Working through a predicted minibinder interface on a DUF7793 domain, one round of mutations at a time

The target is a DUF7793 domain-containing protein from Flavobacteriales: MKEVENDFIKFWIEDNILYSQFKKPTDGTIENIKAIIDLRTKISDNKKQYWCYDFNGIKSYDKDARDYAEKNGQEHLAACAAVLNSHISKFILNAFMTLKKPIVPLKGFTKKNEAVNWLNELKKKNEQI
The starting binder is a 75-residue minibinder: EEEEEEEEEELEEFLEELLEFLEDNDGIIGYLTAKDNKEIEEMGDEYMNEKGLPPKYKKLLAAILKRAKKREAKQ

Predicted starting complex, target first:
Amino acid sequence: MKEVENDFIKFWIEDNILYSQFKKPTDGTIENIKAIIDLRTKISDNKKQYWCYDFNGIKSYDKDARDYAEKNGQEHLAACAAVLNSHISKFILNAFMTLKKPIVPLKGFTKKNEAVNWLNELKKKNEQI
Amino acid sequence: EEEEEEEEEELEEFLEELLEFLEDNDGIIGYLTAKDNKEIEEMGDEYMNEKGLPPKYKKLLAAILKRAKKREAKQ
């Protein structure tokens, strides 16, 4: 399965990186986050994914949605690079990650090429092991 | 250990307040200058080196956001 989508987000795999992009401005409610996780699970096909998660389009991220994602959102991941539209959002994400300590590498970027480069470096490192 | 846990709770509360501020002030990001963004990036780098957010950086972040809001109000 190369692509999955619903009314507000699309996932696809390209060069062994999982991408996602919001199709329209989207509220980060727990219902929407559950749908995102379900789609990612479906396209992952029991394989660990290097995910380039583009946050452009998400308008908010409710606390209960963030808590749900923290508890339930790390399955089928090898790493996640979050692409954010501002330096302050990147600061907030990275600071939260020092508190939440996700089980996979998770890091914020303001540029998509930097996020993809970081994921590719992790893939190389894991292939050499 | 009690001090470490209290510091983490204070940082989490601060980050939650920042998130709420950004959601309540849609578009404020566009009023951050290149200098503002460089200061934010430097704070992030120092945060990673010191493994915490020093109290002075809370004031600096607040000042940066206040300047951005003042610029927005002039539009």

The site on the target is mostly helical. Its greasy surface comes from I88, F91, I92, A95, F96 and L99, and it is ringed by basic residues: K59, K63, R66, K90, K100 and K101. H87, S60, Y61, S86 and T98 add polar spots. The binder meets it largely with helix 1, which lays L11, L15, L18, L19 and L22 on the greasy surface and points E8, E12, E16 and E23 at the polar and basic rim. Helix 3 adds N37, I40, E41, Y47 and M48, while L53, L61 and L65 reach F91 and I88.

Everything below, structures and outcomes alike, comes from a computational model: these are plausible predictions that nobody has checked in the lab. Each round is compared with the best design so far, which I call the reference.

The first round combines E16R, on helix 1, with I29→V on helix 2 and L53→F in a loop. Together they are predicted to be damaging. E16 sits against the target's K63 and F96 and forms a salt bridge with R66. R16 keeps only F96 and comes near K100, so the likely problem is positive charge facing positive charge. V29 still touches S86 and F53 still touches F91, so their share is unclear. The reference stays as it was.

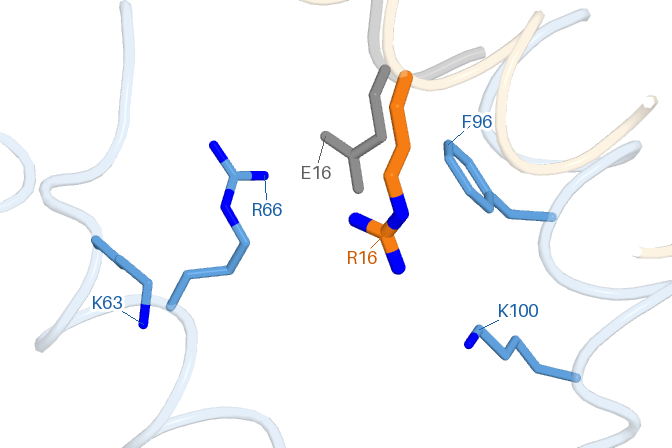
Close-up of E16→R, with the old side chain in gray, the new one in orange and target residues K63, R66, F96 and K100 in blue. Throughout, dashed lines are the polar contacts of just the one model drawn; the description keeps to bonds found in a majority of the models.

Next come E16→D, L18→H and E41→Q, the last on helix 3. This set is predicted to be strongly damaging, and the binder settles in a different pose. In the reference, E16 pairs with R66, L18 rests on I92, and E41 pairs with K90. Afterwards D16 touches H87 instead, H18 has no lasting contact, and Q41 only grazes F96. Swapping a greasy side chain for a polar one and giving up a charge probably both hurt, but the round can't separate them. The reference is unchanged.

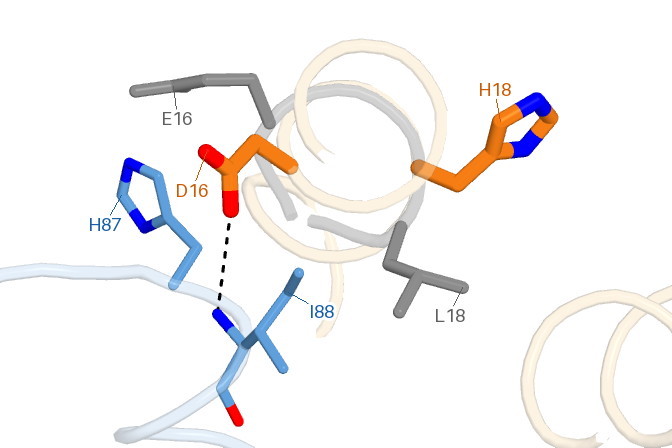
Close-up of E16→D and L18→H, with the old binder laid onto the new pose, beside target residues H87 and I88.

L11→F is a single mutation on helix 1, where L11 packs against the target's L99. It is predicted to be strongly damaging: the model finds no dependable placement for the variant, so there are no new contacts to read. Phenylalanine is just as greasy but bulkier, and a lack of room is a reasonable guess. L11 stays.

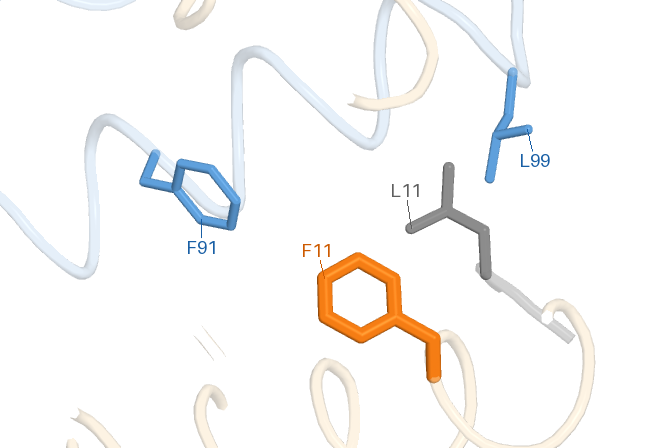
Close-up of L11→F, with the variant laid onto the earlier design's pose, beside target residues F91 and L99.

E41→D, on helix 3, shortens an acidic side chain without changing its charge. It is predicted to be advantageous. E41 has a salt bridge with the target's K90; D41 keeps that and adds packing and a hydrogen bond with H87. Elsewhere L32 gains contact with I88 while L65 loses it. The shorter acid seems able to serve both neighbors at once. This mutation is carried forward, so the reference now has D41.

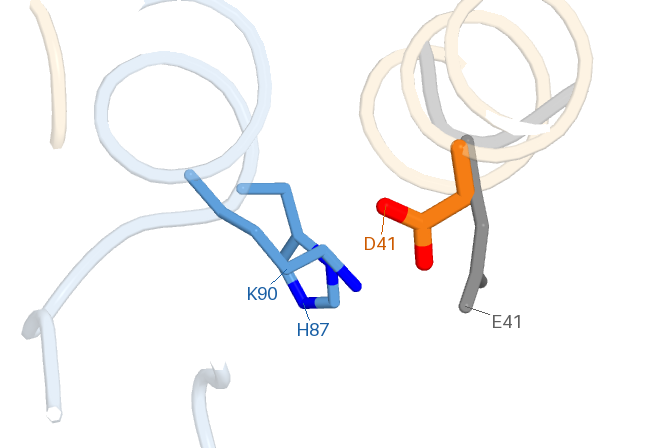
Close-up of E41→D beside target residues H87 and K90.

Three helix 3 mutations follow: D41→N, G44→M and Y47→S. As a set they are predicted to be strongly damaging, with no trustworthy pose. In the reference, D41 holds H87 and K90, G44 lightly brushes F91, and Y47 packs on A95 and T98 and hydrogen-bonds to T98. Asparagine gives up the charge facing K90, and serine gives up tyrosine's ring; either could contribute, as could the bulk of M44. The reference keeps all three original residues.

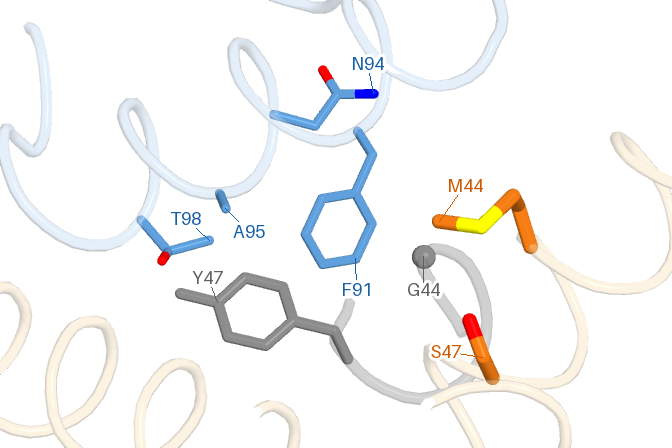
Close-up of Y47→S and G44→M, with the variant laid onto the earlier design's pose, beside target residues F91, N94, A95 and T98.

E12→L, on helix 1, trades an acid for a greasy side chain. By itself it is predicted to be tolerated, with little change either way. E12 packs on the target's L99 and forms a salt bridge with K100; L12 loses the salt bridge but packs on both F96 and L99. A plausible reading is that the greasy contact gained roughly pays for the charge lost. It isn't carried forward.

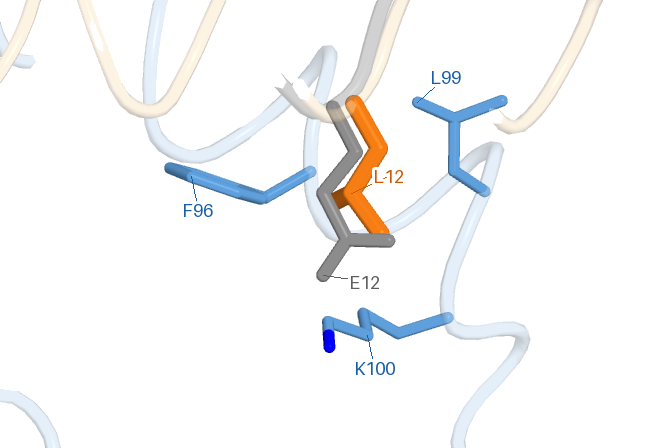
Close-up of E12→L beside target residues F96, L99 and K100.

I29→V, on helix 2, trims one carbon from a greasy side chain. Alone, it is predicted to be tolerated. Both isoleucine and valine pack on S86, so the local contact hardly changes. L19 picks up I92 and F96, while E23 loses its packing on S60. The two side chains are so alike that a neutral result makes sense. The reference keeps I29.

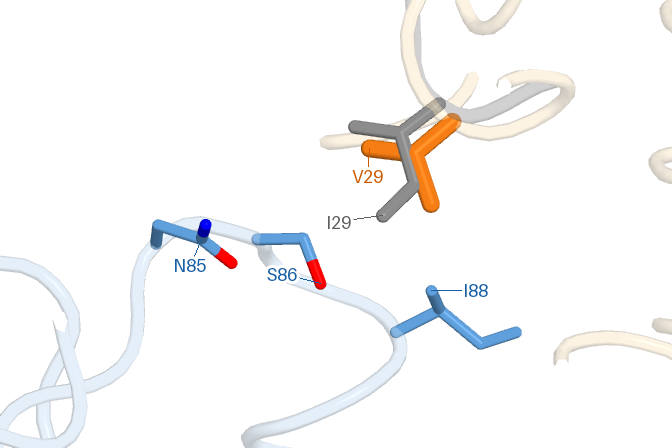
Close-up of I29→V beside target residues N85, S86 and I88.

Now three greasy positions turn polar or charged at once: L18→Q on helix 1, I40→D on helix 3 and L61→R on helix 4. The set is predicted to be strongly damaging, and no reliable pose emerges. In the reference, L18 covers I92, I40 packs on H87, I88 and F91, and L61 packs on F91. Polar and charged groups are poor partners for such greasy residues, which probably explains the loss, though not which mutation matters most. None is kept.

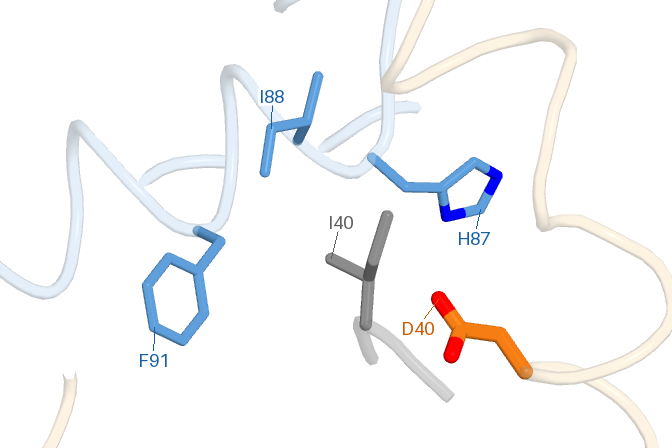
Close-up of I40→D, with the variant laid onto the earlier design's pose, beside target residues H87, I88 and F91.

L32→I, in a loop, looks like a gentle change: the side chain keeps its size and greasiness and only its branching moves. Even so, it is predicted to be strongly damaging. L32 packs on the target's I88, and with I32 the model no longer commits to a pose. The contacts don't explain why so small a change costs so much. L32 stays.

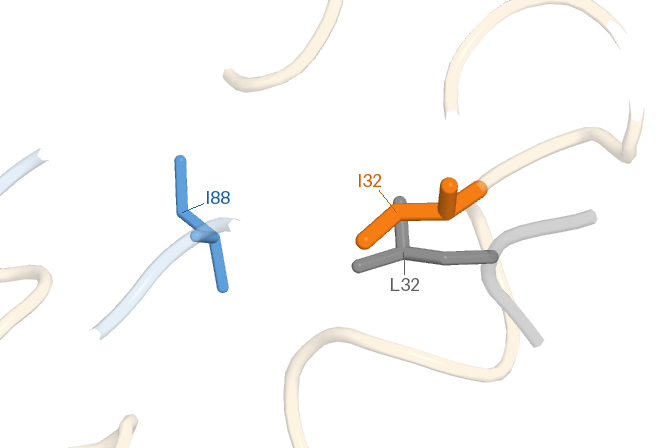
Close-up of L32→I, with the variant laid onto the earlier design's pose, beside target residue I88.

Y47→D, on helix 3, is predicted to be strongly damaging on its own. Y47 packs on A95 and T98 and hydrogen-bonds to T98; D47 yields no dependable pose. Aspartate lacks the aromatic ring and brings a charge to a spot where the contact is partly greasy, so the loss is not surprising. The reference keeps Y47.

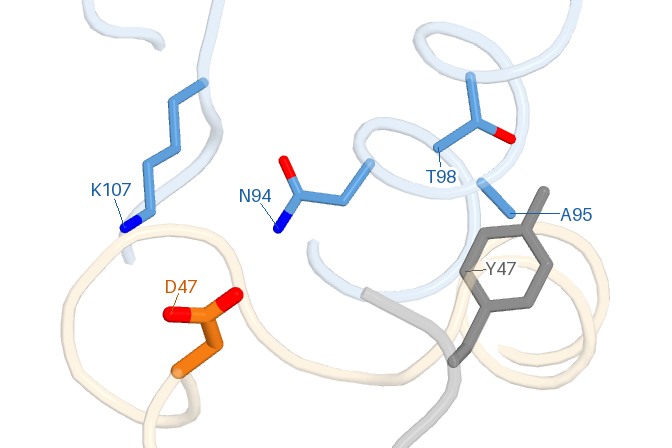
Close-up of Y47→D, with the variant laid onto the earlier design's pose, beside target residues N94, A95, T98 and K107.

N37→Y puts a large aromatic ring on helix 3 in place of a small polar side chain. It is predicted to be strongly damaging. N37 packs on the target's H87, and the model can't place the tyrosine version with any confidence. The added bulk may be too much here, but with no reliable new contacts that is only a guess. N37 remains.

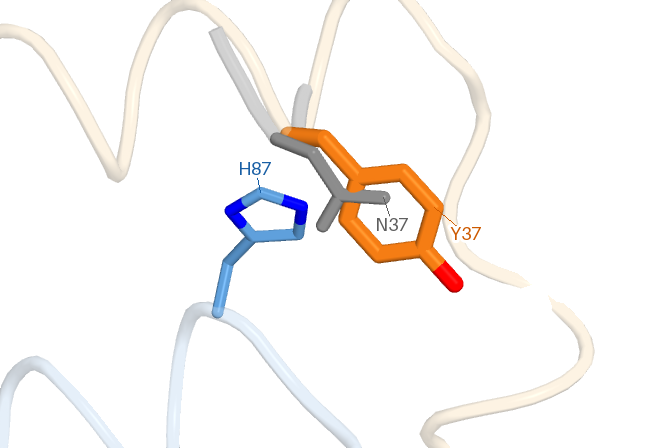
Close-up of N37→Y beside target residue H87.

D41→G removes the side chain that E41→D had introduced. It is predicted to be damaging. D41's hydrogen bond to H87 and salt bridge with K90 both go, and G41 merely grazes H87. L19 and I29 gain some greasy contacts, but E23 loses its hydrogen bond to the backbone of Y61, and L32 and I40 lose packing. Losing the negative charge beside K90 is the simplest explanation. D41 stays.

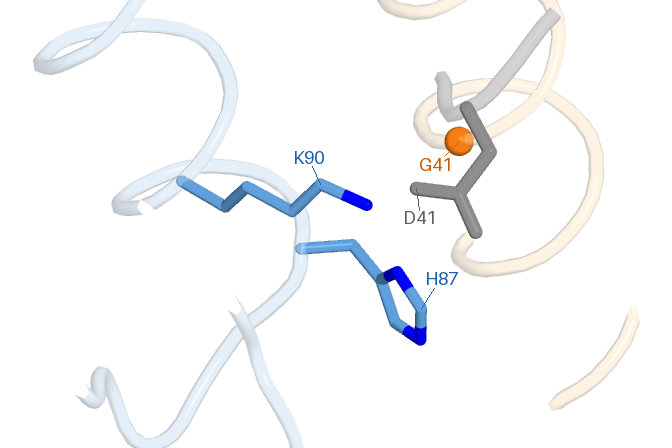
Close-up of D41→G beside target residues H87 and K90.

The next round joins E12→L and L22→V on helix 1 with M43→I on helix 3. Together they are predicted to be advantageous. L12 exchanges the salt bridge with K100 for packing on F96 and L99, V22 still packs on I88, and I43 packs firmly on F91, which M43 only brushes. L18 and L19 also gain greasy contacts, while L32 and I40 lose one each. More greasy contact is the likely theme. E12→L is neutral alone, so the gain may come from the other two or from the combination. All three are carried forward.

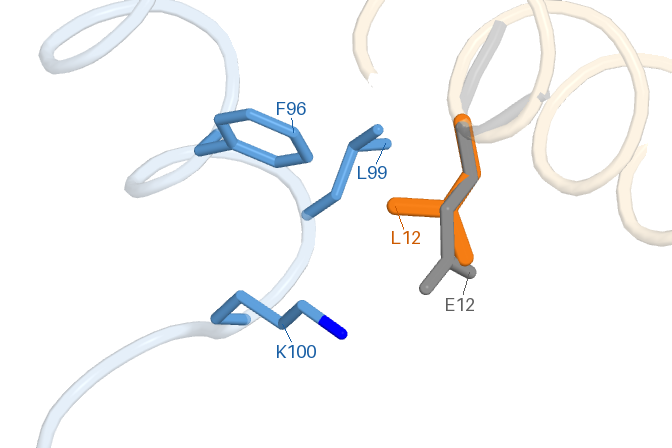
Close-up of E12→L beside target residues F96, L99 and K100.

L11→F, L19→W and V22→Y load helix 1 with aromatic rings. The set is predicted to be strongly damaging. The contacts themselves look busy: F11 packs on A95 and L99, W19 on F55, S89 and I92, and Y22 on I88 and S89 with a hydrogen bond to N85. But W19 gives up R66 and F96, Y47 loses its hydrogen bond to T98, and L53 loses F91. Three larger side chains on one helix may crowd the interface. L11→F is also strongly damaging alone, in the starting design, so it may well be a large part of this. The reference is unchanged.

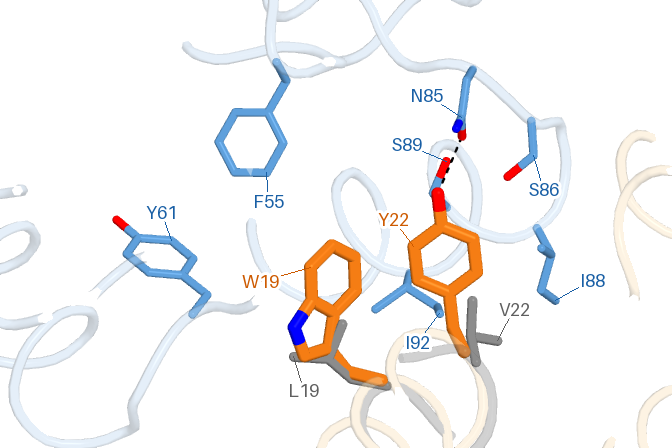
Close-up of L19→W and V22→Y beside target residues F55, Y61, N85, S86, I88, S89 and I92.

L19→F and E23→Q, both on helix 1, are combined with A63→G on helix 4. The set is predicted to be tolerated. F19 keeps R66 and I92 but loses F96. Q23 still packs on S60 and hydrogen-bonds to the backbone of Y61, which fits a site where E23's charge isn't essential. Position 63 has no lasting target contact before or after. Nothing is carried forward.

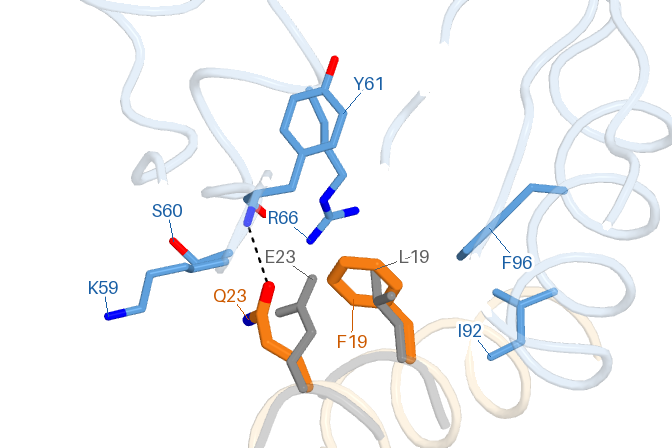
Close-up of L19→F and E23→Q beside target residues K59, S60, Y61, R66, I92 and F96.

Y47→F takes only the hydroxyl group off the tyrosine. It is predicted to be strongly damaging, and the model has no steady pose to offer. Y47 packs on A95 and T98 and hydrogen-bonds to T98. Phenylalanine keeps the ring but can't make that hydrogen bond, so the hydroxyl appears to matter a good deal. Y47 stays.

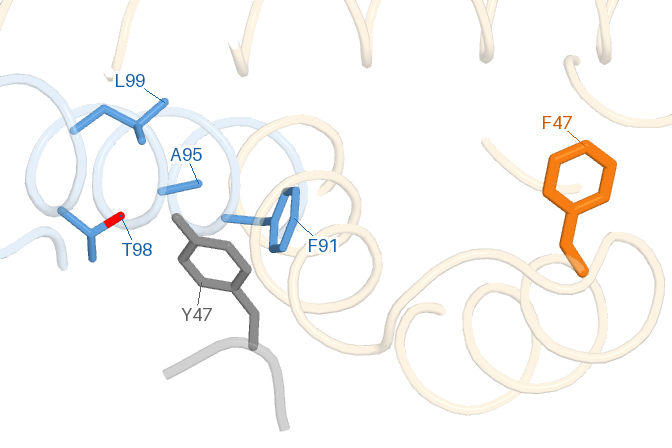
Close-up of Y47→F, with the variant laid onto the earlier design's pose, beside target residues F91, A95, T98 and L99.

E8→R and E16→H, on helix 1, come with L53→F in the loop. This combination is predicted to be damaging. R8 replaces packing on L99 with a hydrogen bond to its backbone. H16 keeps F96 but loses K63 and the salt bridge with R66, and F53 still packs on F91. E23 and Y47 also lose their hydrogen bonds. Losing acids on a side of the binder that faces basic residues is a likely cause, though the three aren't separated. The reference is retained.

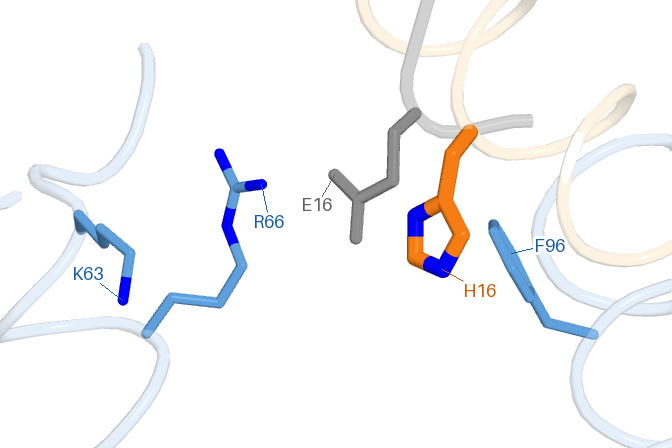
Close-up of E16→H beside target residues K63, R66 and F96.

E23→D on helix 1, L32→F in the loop and Y47→I on helix 3 are tried together, and are predicted to be damaging. D23 hardly touches Y61, whereas E23 packs on S60 and hydrogen-bonds to Y61's backbone. F32 packs better on I88 than L32 does. I47 moves to F91, leaving A95, T98 and the hydrogen bond behind. The lost polar contacts probably outweigh the new greasy ones. None of the three is kept.

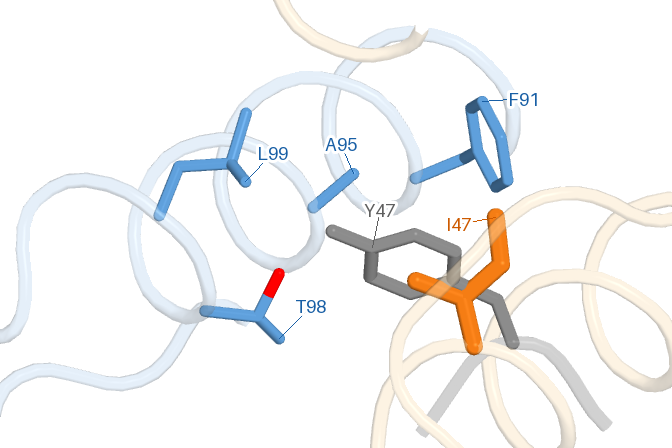
Close-up of Y47→I beside target residues F91, A95, T98 and L99.

L19→F is now tested alone on helix 1, and is predicted to be tolerated. F19 still packs on R66 and I92 and drops F96, just as it does in the earlier combination. One large greasy side chain seems to stand in for another here, with no clear gain. The reference keeps L19.

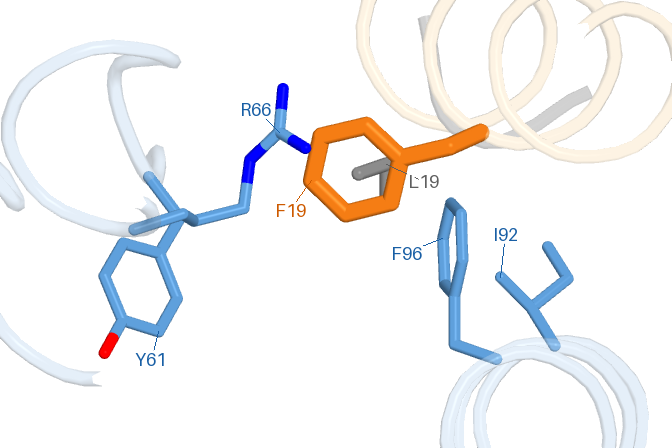
Close-up of L19→F beside target residues Y61, R66, I92 and F96.

That is the last round, so the best design overall is the reference as it stands, the starting binder plus E12→L, L22→V, E41→D and M43→I: EEEEEEEEEELLEFLEELLEFVEDNDGIIGYLTAKDNKEIDEIGDEYMNEKGLPPKYKKLLAAILKRAKKREAKQ

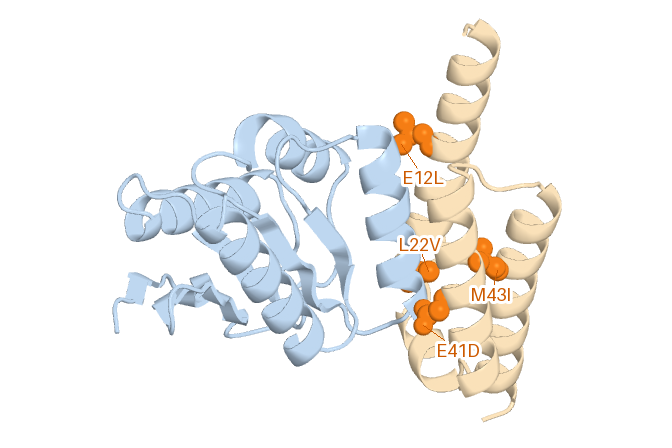
The whole final complex, with the target in pale blue, the binder in pale orange and the side chains that differ from the start as orange spheres.

So what does this target want from a binder? The predictions favor a greasy stripe along helix 1 facing I88, F91, I92, A95, F96 and L99. Position 11 favors leucine over the bulkier phenylalanine, while position 19 accepts either. Position 12 accepts an acid or leucine. Positions 18, 40 and 61 probably need to stay greasy, though their polar versions are only tried in groups. At position 43, isoleucine looks promising as part of a winning set.

Among the polar positions, 41 is the clearest: aspartate, which reaches both H87 and K90, is favored over glutamate and glycine. Position 47 favors tyrosine, ring and hydroxyl together, and no replacement tried there does well. Glutamate at 16, facing K63 and R66, is probably worth keeping, since arginine, aspartate and histidine all appear in losing sets, but none is tested alone. At 23, glutamine seems as good as glutamate, while aspartate appears only in a losing set.

The predictions advise against positive charge near the basic rim, polar groups over the greasy patch, and extra bulk at 11 or 37. Leave L32 alone too: isoleucine is strongly damaging there, for reasons the contacts don't show.